The surface covered by this nanobody was a largely helical face of a carrier domain-containing protein from Paenibacillus, with hydrophobic side chains lying among charged and polar ones.

Target sequence: MDAVNKIADVIVIKVKQLLEFQEDIDLDEDLIALGLNSMDLMALSVDLEDIFNIDFKPEELLFKNFSSIRKLSGLIEKKMNG

Starting nanobody: QVQLQESGGGLVQAGGSLRLSCAASGSIFRFDYVGWYRQAPGKQRELVAVIVNGGIVYADSVKGRFTISRDNAKNTVYLQMDSLRPEDTAVYYCNADDSSSGRQDYWGQGTQVTVSS

Predicted complex (target, then binder):
């Protein structure tokens, strides 16, 4: 790995814990296909708000934003800089 | 530019403890991501523990045994490693990211930790 995506690394840890998934998760892996449902999305959002000290807007709590590590990392990075 | 210098590594028996230190040449309190990674032979570098804005995150393999902290007055980040196991053997790297200054990514040179059974 030539570069470290630090926000993604944190998110992977939390997603693995939530889904009880033991294998590596690629940045573009479809988390919904791995089993992420609406209850998981809400639990994950609360955990990530706490960890990163951010607040998700209601319009951001969508499967399209939580469907991959890359998309979720991008949203969090944007909110940390805003 | 910030430079990071790790220290505190060494050889220790299983069940023992070590405290790693990471001294920064500049203020570390402005980093919104600071922590520790490790790399064992033949494996990819992995996150061990990180302080990120309002939280602390540990890899599952070290949770309950390792404690990350920082002392902003000393510009130092610590990793207290207790109940060490042979599988903790790796080179440990300090990492910091200053996203407010254009996302400068800083790494130390690494310090070897070897845990014998």
């Amino acid at each position: 790995m030539d570069a470290v995506n630090k926000i993604a690394d944190v998110i992977v840890i939390k997603v693995k814990q939530l889904l009880e998934f033991q294998e590596d998760i690629d940045l573009d892996e479809d988390l919904i296909a791995l089993g992420l449902n609406s209850m998981d999305l809400m639990a994950l959002s609360v955990d990530l708000e706490d960890i990163f000290n951010i607040d998700f807007k209601p319009e951001e709590l969508l499967f399209k934003n939580f469907s991959s590590i890359r998309k979720l990392s991008g949203l969090i990075e944007k909110k940390m800089n805003g | 530019q910030v430079q990071l210098q790790e220290s505190g590594g060494g050889l220790v028996q299983a069940g023992g403890s070590l405290r790693l230190s990471c001294a920064a040449s500049g203020s570390i309190f402005r980093f919104d991501y600071v922590g520790w990674y490790r790399q064992a032979p033949g494996k990819q570098r992995e996150l061990v523990a990180v302080i990120v804005n309002g939280g602390i995150v540990y890899a599952d393999s070290v949770k309950g045994r390792f404690t990350i902290s920082r002392d902003n007055a000393k510009n130092t980040v610590y990793l207290q490693m207790d109940s060490l196991r042979p599988e903790d053997t790796a080179v440990y790297y300090c990492n910091a990211d200053d996203s407010s200054s254009g996302r400068q990514d800083y790494w130390g040179q690494g310090t070897q930790v070897t845990v014998s059974s």

All structures and outcomes here were computed, and none was tested by experiment. Residues are numbered sequentially along each chain, without an antibody numbering scheme.

At the start, the binder's framework met target Val4, Asp9, Ile13 and Gln17. Of its three binding loops, CDR1 lay on target Lys6 and Val10, CDR2 reached Ile13, Lys14 and the stretch from Ile51 to Asn53, and CDR3 made polar contacts with Lys6, Glu77 and Asn81. Each mutant was built on the incumbent, the best binder so far, and its swaps were kept only if it became the new incumbent.

## Mutant 1: position 50

The valine 50 to alanine mutant showed essentially unchanged predicted binding. This CDR2 valine had only grazed target Val10, and alanine made no steady contact. Binder Leu47 picked up Val10, perhaps compensating, while two contacts elsewhere lapsed. The starting design remained the incumbent.

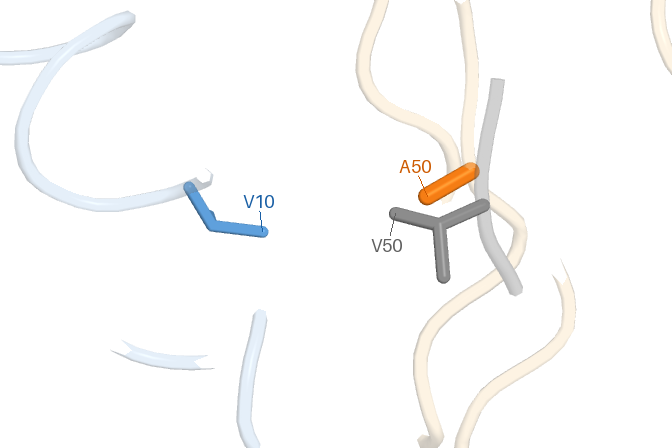
Valine 50 to alanine near target Val10, with the old side chain gray, the new one orange and target residues blue. Throughout, dashed lines are the polar contacts of just the one model drawn; only those that persist from model to model count as bonds in the text.

## Mutant 2: position 33

Tyrosine 33 to tryptophan was predicted to be favorable for binding. In CDR1, tyrosine had rested on target Lys6 and Val10 and hydrogen-bonded to the Lys6 backbone. Tryptophan gave up that bond but added Ile7, so its broader ring probably covered more nonpolar surface. This mutant became the incumbent.

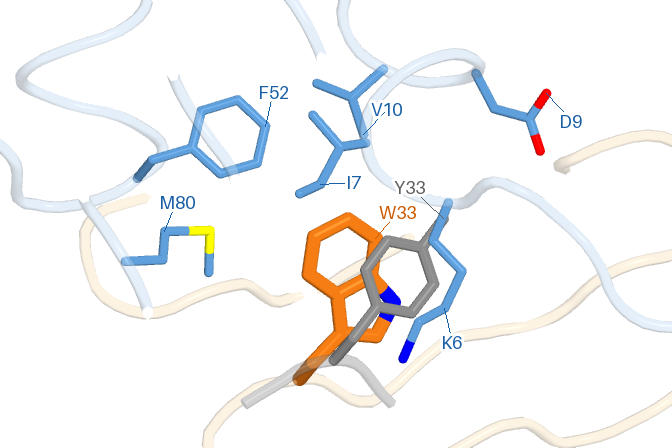
Tyrosine 33 to tryptophan among target Lys6, Ile7, Val10 and Phe52.

## Mutant 3: position 55

The binder carrying glycine 55 to serine outperformed the incumbent in modelled binding. Lacking a side chain, this CDR2 glycine had scarcely reached target Ile51. Serine lay against Ile51 and hydrogen-bonded to target Asp50. Binder Asn53 also gained a bond to the Ile51 backbone, although binder Val57 lost touch with that residue. The loop seemed better anchored, and the swap was kept.

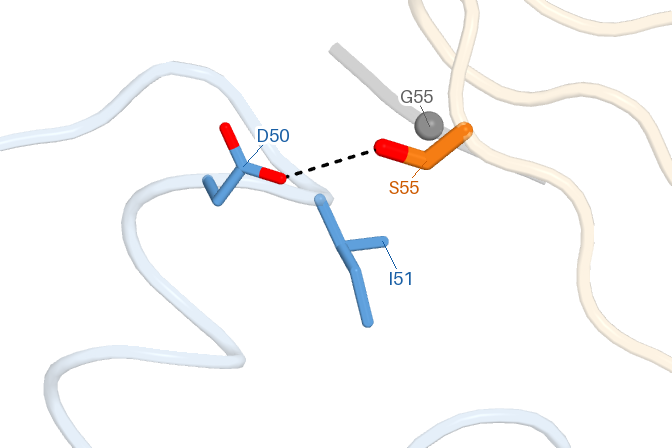
Glycine 55 to serine beside target Asp50 and Ile51.

## Mutant 4: position 57

The valine 57 to alanine mutant showed greatly reduced predicted binding. Valine had bridged target Val10 and Ile13 from CDR2, whereas alanine reached only Ile13. Binder Tyr37 also left target Met1. Removing two methyl groups probably left a hydrophobic patch underfilled, and valine stayed.

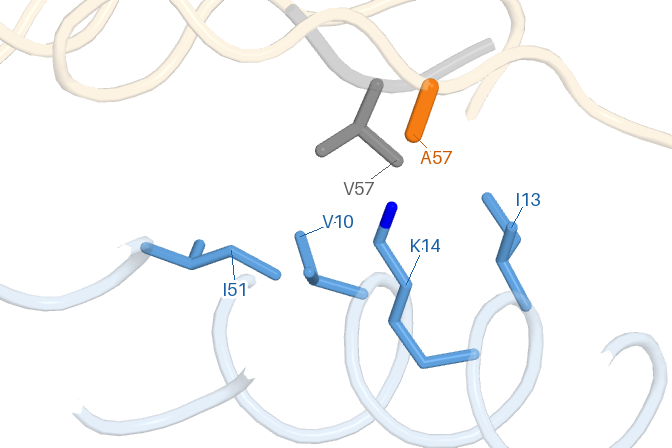
Valine 57 to alanine facing target Val10, Ile13, Lys14 and Ile51.

## Mutant 5: position 101

Serine 101 to leucine was computed to be neutral for binding. Neither side chain made steady contact with the target from this CDR3 position. A hydrophobic group offers little unless it is buried against something, and the swap was not kept.

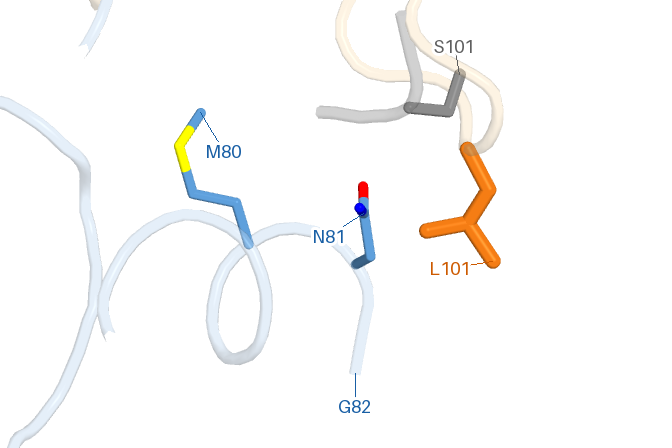
Serine 101 to leucine near target Met80, Asn81 and Gly82.

## Mutant 6: positions 33 and 104

With tryptophan 33 to tyrosine and glutamine 104 to aspartate, the binder fell far short of the incumbent in predicted binding. In CDR1, tyrosine held target Lys6 and Val10 but lost tryptophan's reach to Ile7 and Phe52. Binder Ser55 also lost its bond to target Asp50, while binder Tyr37 gained one to Asp9. Position 104, in CDR3, had no steady contact either way. The smaller ring was the likelier cause, but this pair alone could not establish that. Both swaps were dropped.

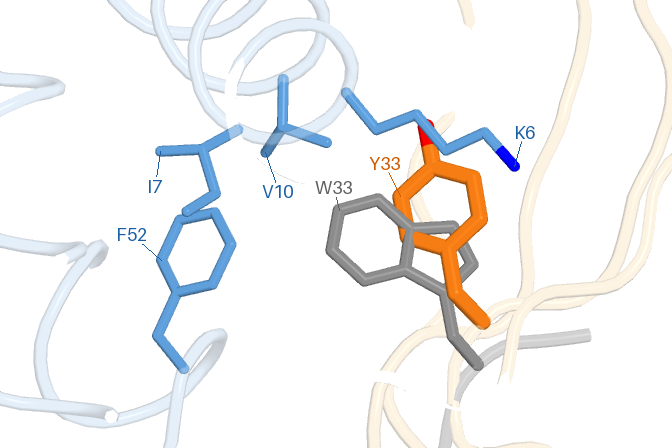
Tryptophan 33 to tyrosine among target Lys6, Ile7, Val10 and Phe52.

## Mutant 7: position 53

The asparagine 53 to leucine mutant showed much weaker modelled binding. In CDR2, asparagine had hydrogen-bonded to the backbone of target Ile51, which a leucine side chain cannot do. Leucine leaned on target Phe52 instead, and binder Ser55 lost its bond to Asp50. New framework contacts with target Asp9 and Gln17 apparently did not repay the loss of these polar anchors, so asparagine stayed.

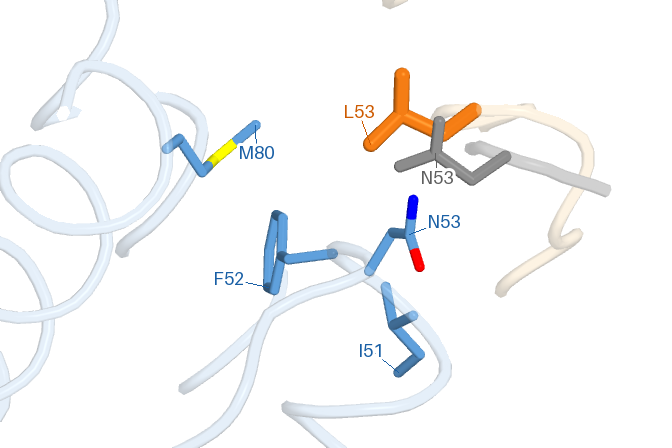
Asparagine 53 to leucine near target Ile51, Phe52 and Asn53.

## Mutant 8: position 104

Glutamine 104 to aspartate, by itself, was predicted to be neutral for binding. This CDR3 position again made no steady contact, though binder Asn53 gained a bond to the backbone of target Phe52. The result pointed to the removal of Trp33 as the main cost in mutant 6. The incumbent stood.

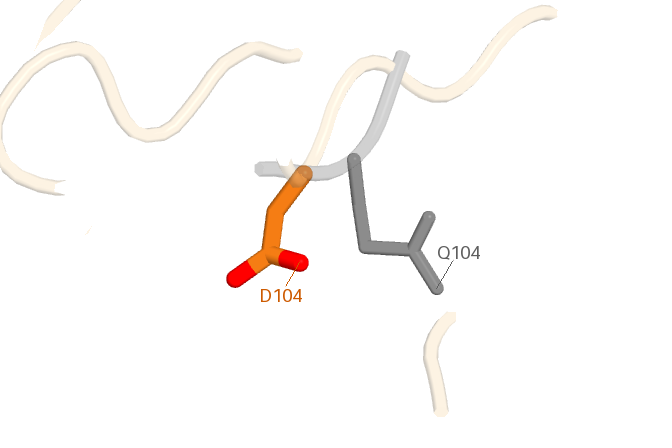
Glutamine 104 to aspartate, with no target residue close enough to be drawn.

## Mutant 9: positions 100 and 101

The binder carrying serine 100 to proline and serine 101 to leucine far outperformed the incumbent in computed binding. Neither CDR3 serine had engaged the target steadily. Now proline sat against target Phe52 and Met80, and leucine against Glu77 and Met80. Among other shifts, binder Trp33 let go of target Phe52.

Leucine alone had been neutral, so proline, which restricts the backbone, may have shaped the loop to bring both residues onto the target. Proline was never tried alone, leaving its share uncertain. Both swaps entered the incumbent.

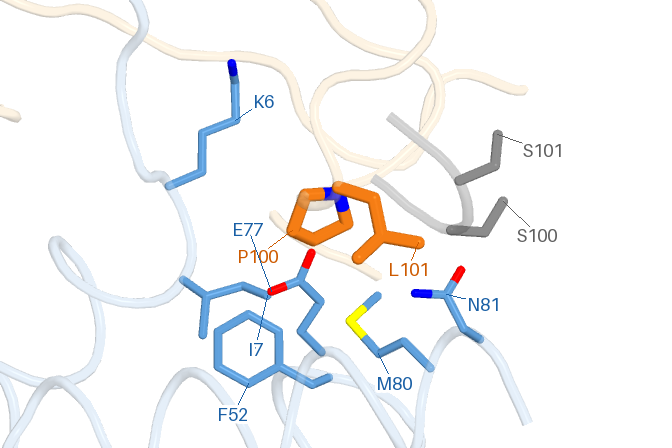
Serine 100 to proline and serine 101 to leucine near target Phe52, Glu77 and Met80, with the old binder laid onto the new pose.

## Mutant 10: position 33

The tryptophan 33 to tyrosine mutant showed about the same predicted binding as the new incumbent. Tyrosine kept target Lys6 and lost Val10, while binder Tyr58 and Asn95 gained hydrogen bonds to target Gln17 and Lys6, respectively. Tryptophan's earlier advantage had coincided with contacts to target Ile7 or Phe52, which it no longer made. The remodelled CDR3 may have made the large CDR1 ring less necessary, but Trp33 stayed.

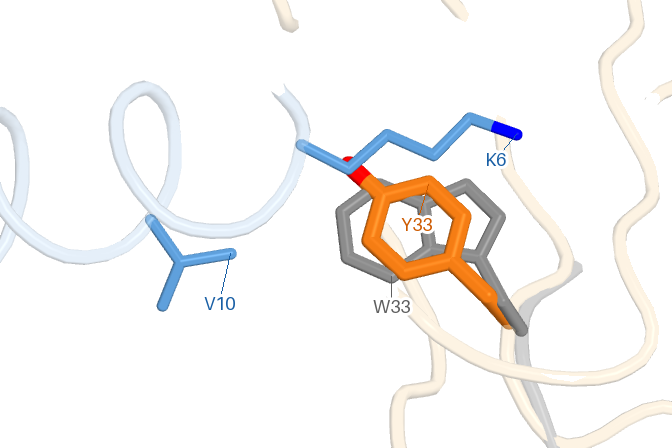
Tryptophan 33 to tyrosine beside target Lys6 and Val10.

## Mutant 11: positions 95 and 99

Together, asparagine 95 to phenylalanine and serine 99 to glycine were predicted to be unfavorable for binding. Both original CDR3 residues had brushed target Lys6. Phenylalanine pressed against it, and glycine made no steady contact. Although binder Trp33 regained target Ile7 and Phe52, binder Pro100 lost Phe52 and Met80, and Arg103 lost its bond to target Asn81. Either added bulk or added flexibility could have displaced the loop, and neither swap was kept.

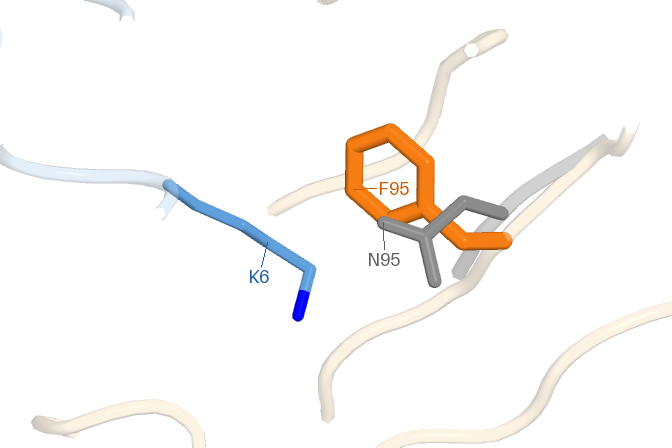
Asparagine 95 to phenylalanine beside target Lys6.

## Mutant 12: positions 59 and 103

With alanine 59 to threonine and arginine 103 to asparagine, the binder matched the incumbent in modelled binding. Threonine, in CDR2, made a fuller contact with target Ile13. The shorter asparagine, in CDR3, lost arginine's hydrogen bond to target Asn81. A gain may have offset a loss, or both may have mattered little. The incumbent stood.

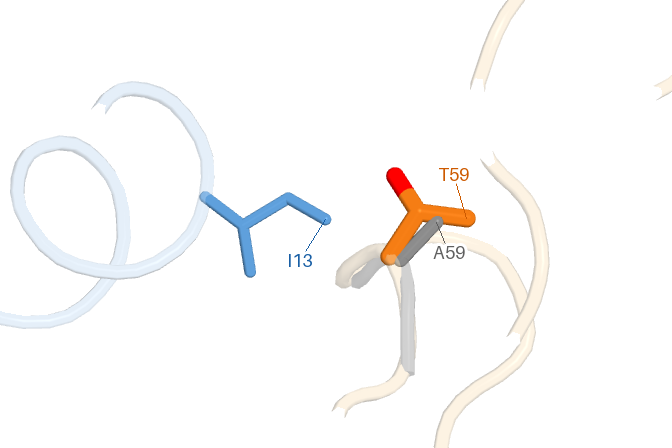
Alanine 59 to threonine beside target Ile13.

## Mutant 13: positions 102 and 103

The mutant combining glycine 102 to aspartate and arginine 103 to tryptophan showed sharply reduced predicted binding. In CDR3, aspartate lost glycine's faint contact with target Lys6, and tryptophan lay on target Ala3 and Lys6 in place of the bond to Asn81. Despite gains around target Met1, binder Pro100 left Phe52 and Leu101 left Glu77. The loop appeared to have shifted, though neither swap could be singled out. Both were discarded.

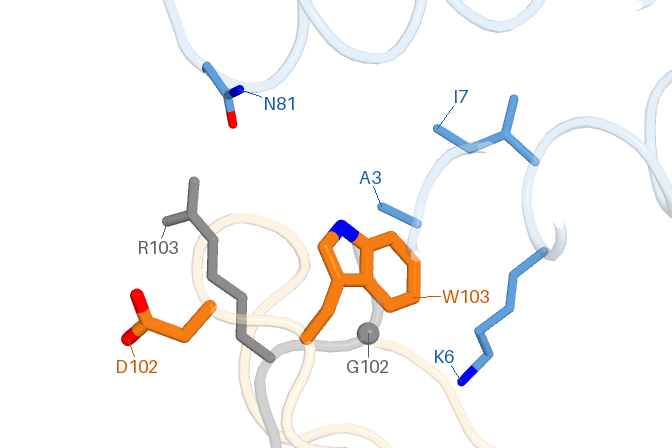
Glycine 102 to aspartate and arginine 103 to tryptophan near target Ala3, Lys6 and Asn81.

## Mutant 14: positions 101 and 103

Leucine 101 to isoleucine with arginine 103 to lysine was computed to be unfavorable for binding. Isoleucine still touched target Glu77 and Met80, while lysine hardly reached Asn81. Since mutant 12 had tolerated losing the Asn81 bond, isoleucine's different branching may have contributed, but these CDR3 swaps were not separated. Neither was kept.

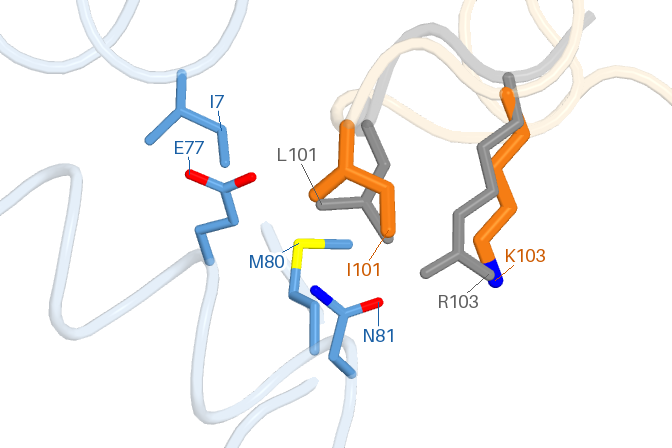
Leucine 101 to isoleucine and arginine 103 to lysine near target Glu77, Met80 and Asn81.

## Mutant 15: position 53

The binder carrying asparagine 53 to arginine underperformed the incumbent in predicted binding. Arginine traded the bond to the target's Ile51 backbone for one to the Asp50 backbone, and lay against the target's own Asn53. With the leucine result, this suggested that CDR2 needed a short polar group placed at Ile51. The binder kept its asparagine.

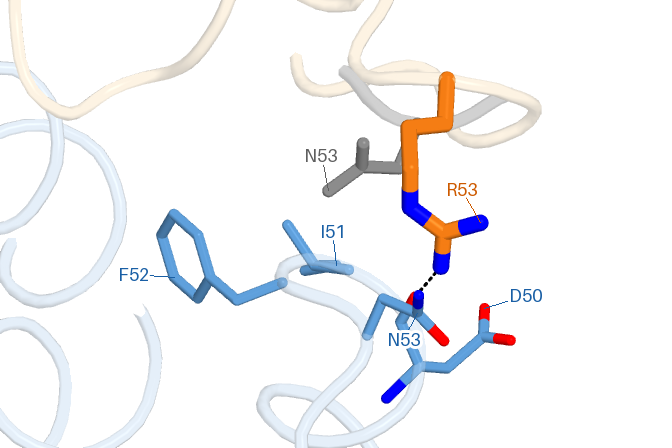
Asparagine 53 to arginine near target Asp50, Ile51 and Asn53.

## Mutant 16: position 57

The valine 57 to threonine mutant showed far weaker computed binding. Threonine retained target Ile13 and Lys14 but lost Ile51, and binder Arg103 lost its bond to Asn81. Threonine is nearly valine's shape, with a hydroxyl replacing one methyl, so this CDR2 site appeared to need nonpolar character as well as size. Valine stayed.

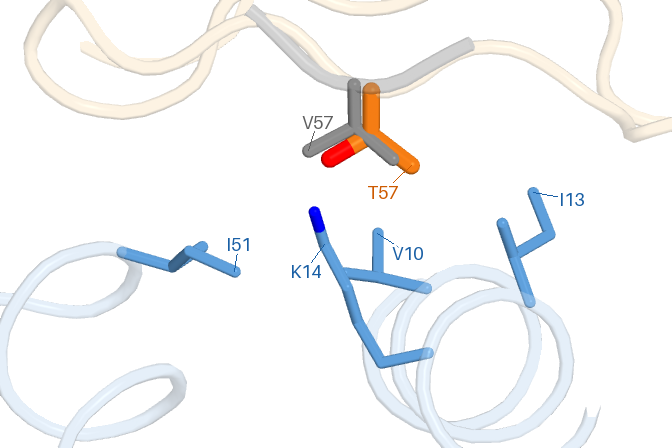
Valine 57 to threonine facing target Ile13, Lys14 and Ile51.

## Mutant 17: position 105

Aspartate 105 to lysine was predicted to be unfavorable for binding. This CDR3 aspartate had formed a salt bridge with target Lys6, and lysine found no steady partner. Binder Arg103 also lost its bond to target Asn81, while Tyr58 gained a backbone bond to Gln17. Reversing the charge probably turned attraction into repulsion, and the swap was dropped.

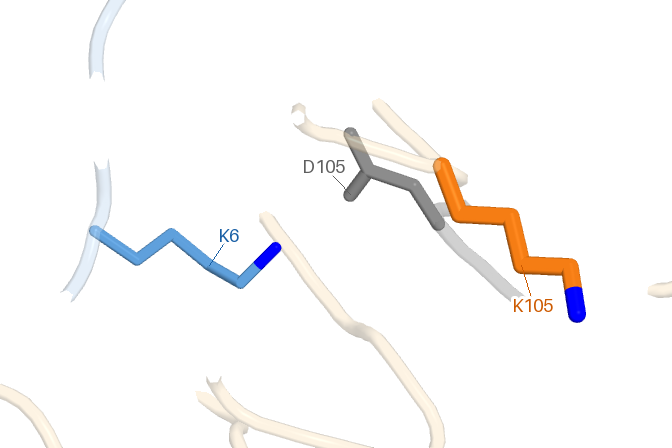
Aspartate 105 to lysine near target Lys6.

## Mutant 18: position 55

With serine 55 to tryptophan, the binder was level with the incumbent in modelled binding. Tryptophan hydrogen-bonded to the backbone of target Asp50 and lay against Asp50 and Ile51. This CDR2 position apparently had room for very different side chains that engaged both residues. Serine stayed.

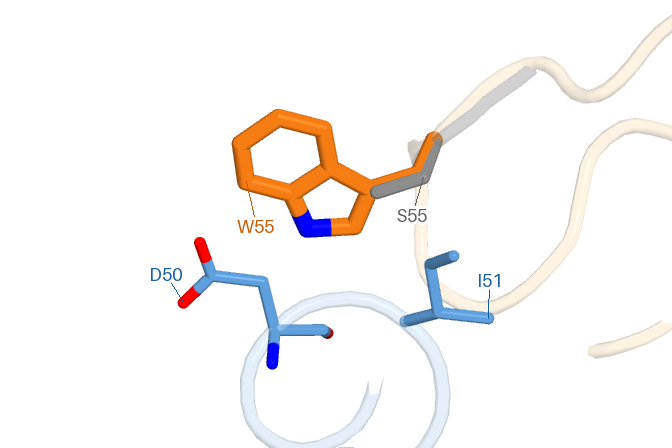
Serine 55 to tryptophan beside target Asp50 and Ile51.

## The resulting design

The best design overall was mutant 9, carrying tyrosine 33 to tryptophan, glycine 55 to serine, serine 100 to proline and serine 101 to leucine. Its predicted binding was far better than that of the start, and its interface was modelled with confidence.

Final nanobody: QVQLQESGGGLVQAGGSLRLSCAASGSIFRFDWVGWYRQAPGKQRELVAVIVNGSIVYADSVKGRFTISRDNAKNTVYLQMDSLRPEDTAVYYCNADDSPLGRQDYWGQGTQVTVSS

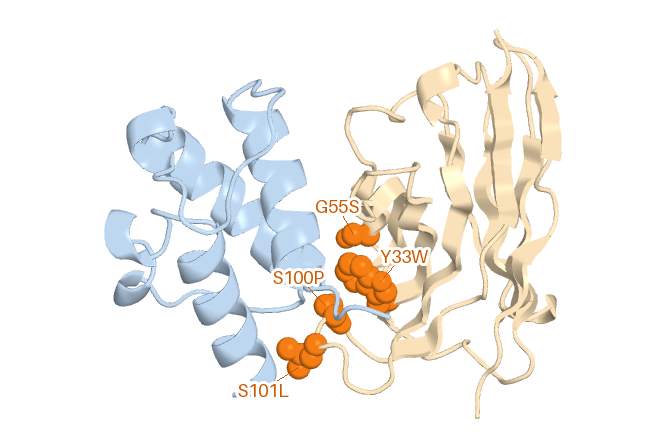
The whole final complex, with the target pale blue, the binder pale orange and the side chains that differ from the start as orange spheres.

## What this target wanted

The predictions favored nonpolar cover in two places: binder Val57 against target Ile13, Lys14 and Ile51, and the Pro100 and Leu101 pair over target Phe52, Glu77 and Met80. Tryptophan at binder position 33, on target Lys6 and Val10, was preferred to tyrosine only before that pair arrived.

Around these patches, they favored a short hydrogen-bonding side chain at binder position 53 for the target's Ile51 backbone, serine or tryptophan at 55 for Asp50 and Ile51, and an acid at 105, which joined binder Asp97 in pairing with target Lys6. The framework contacts of Tyr37, Arg45, Leu47, Asp60 and Trp107 were never tested by a swap, and the value of Arg103 remained unresolved.

The predictions argued against a smaller or more polar residue at binder position 57, leucine or arginine at 53, a positive charge at 105, and CDR3 changes that pulled Pro100 or Leu101 off the target.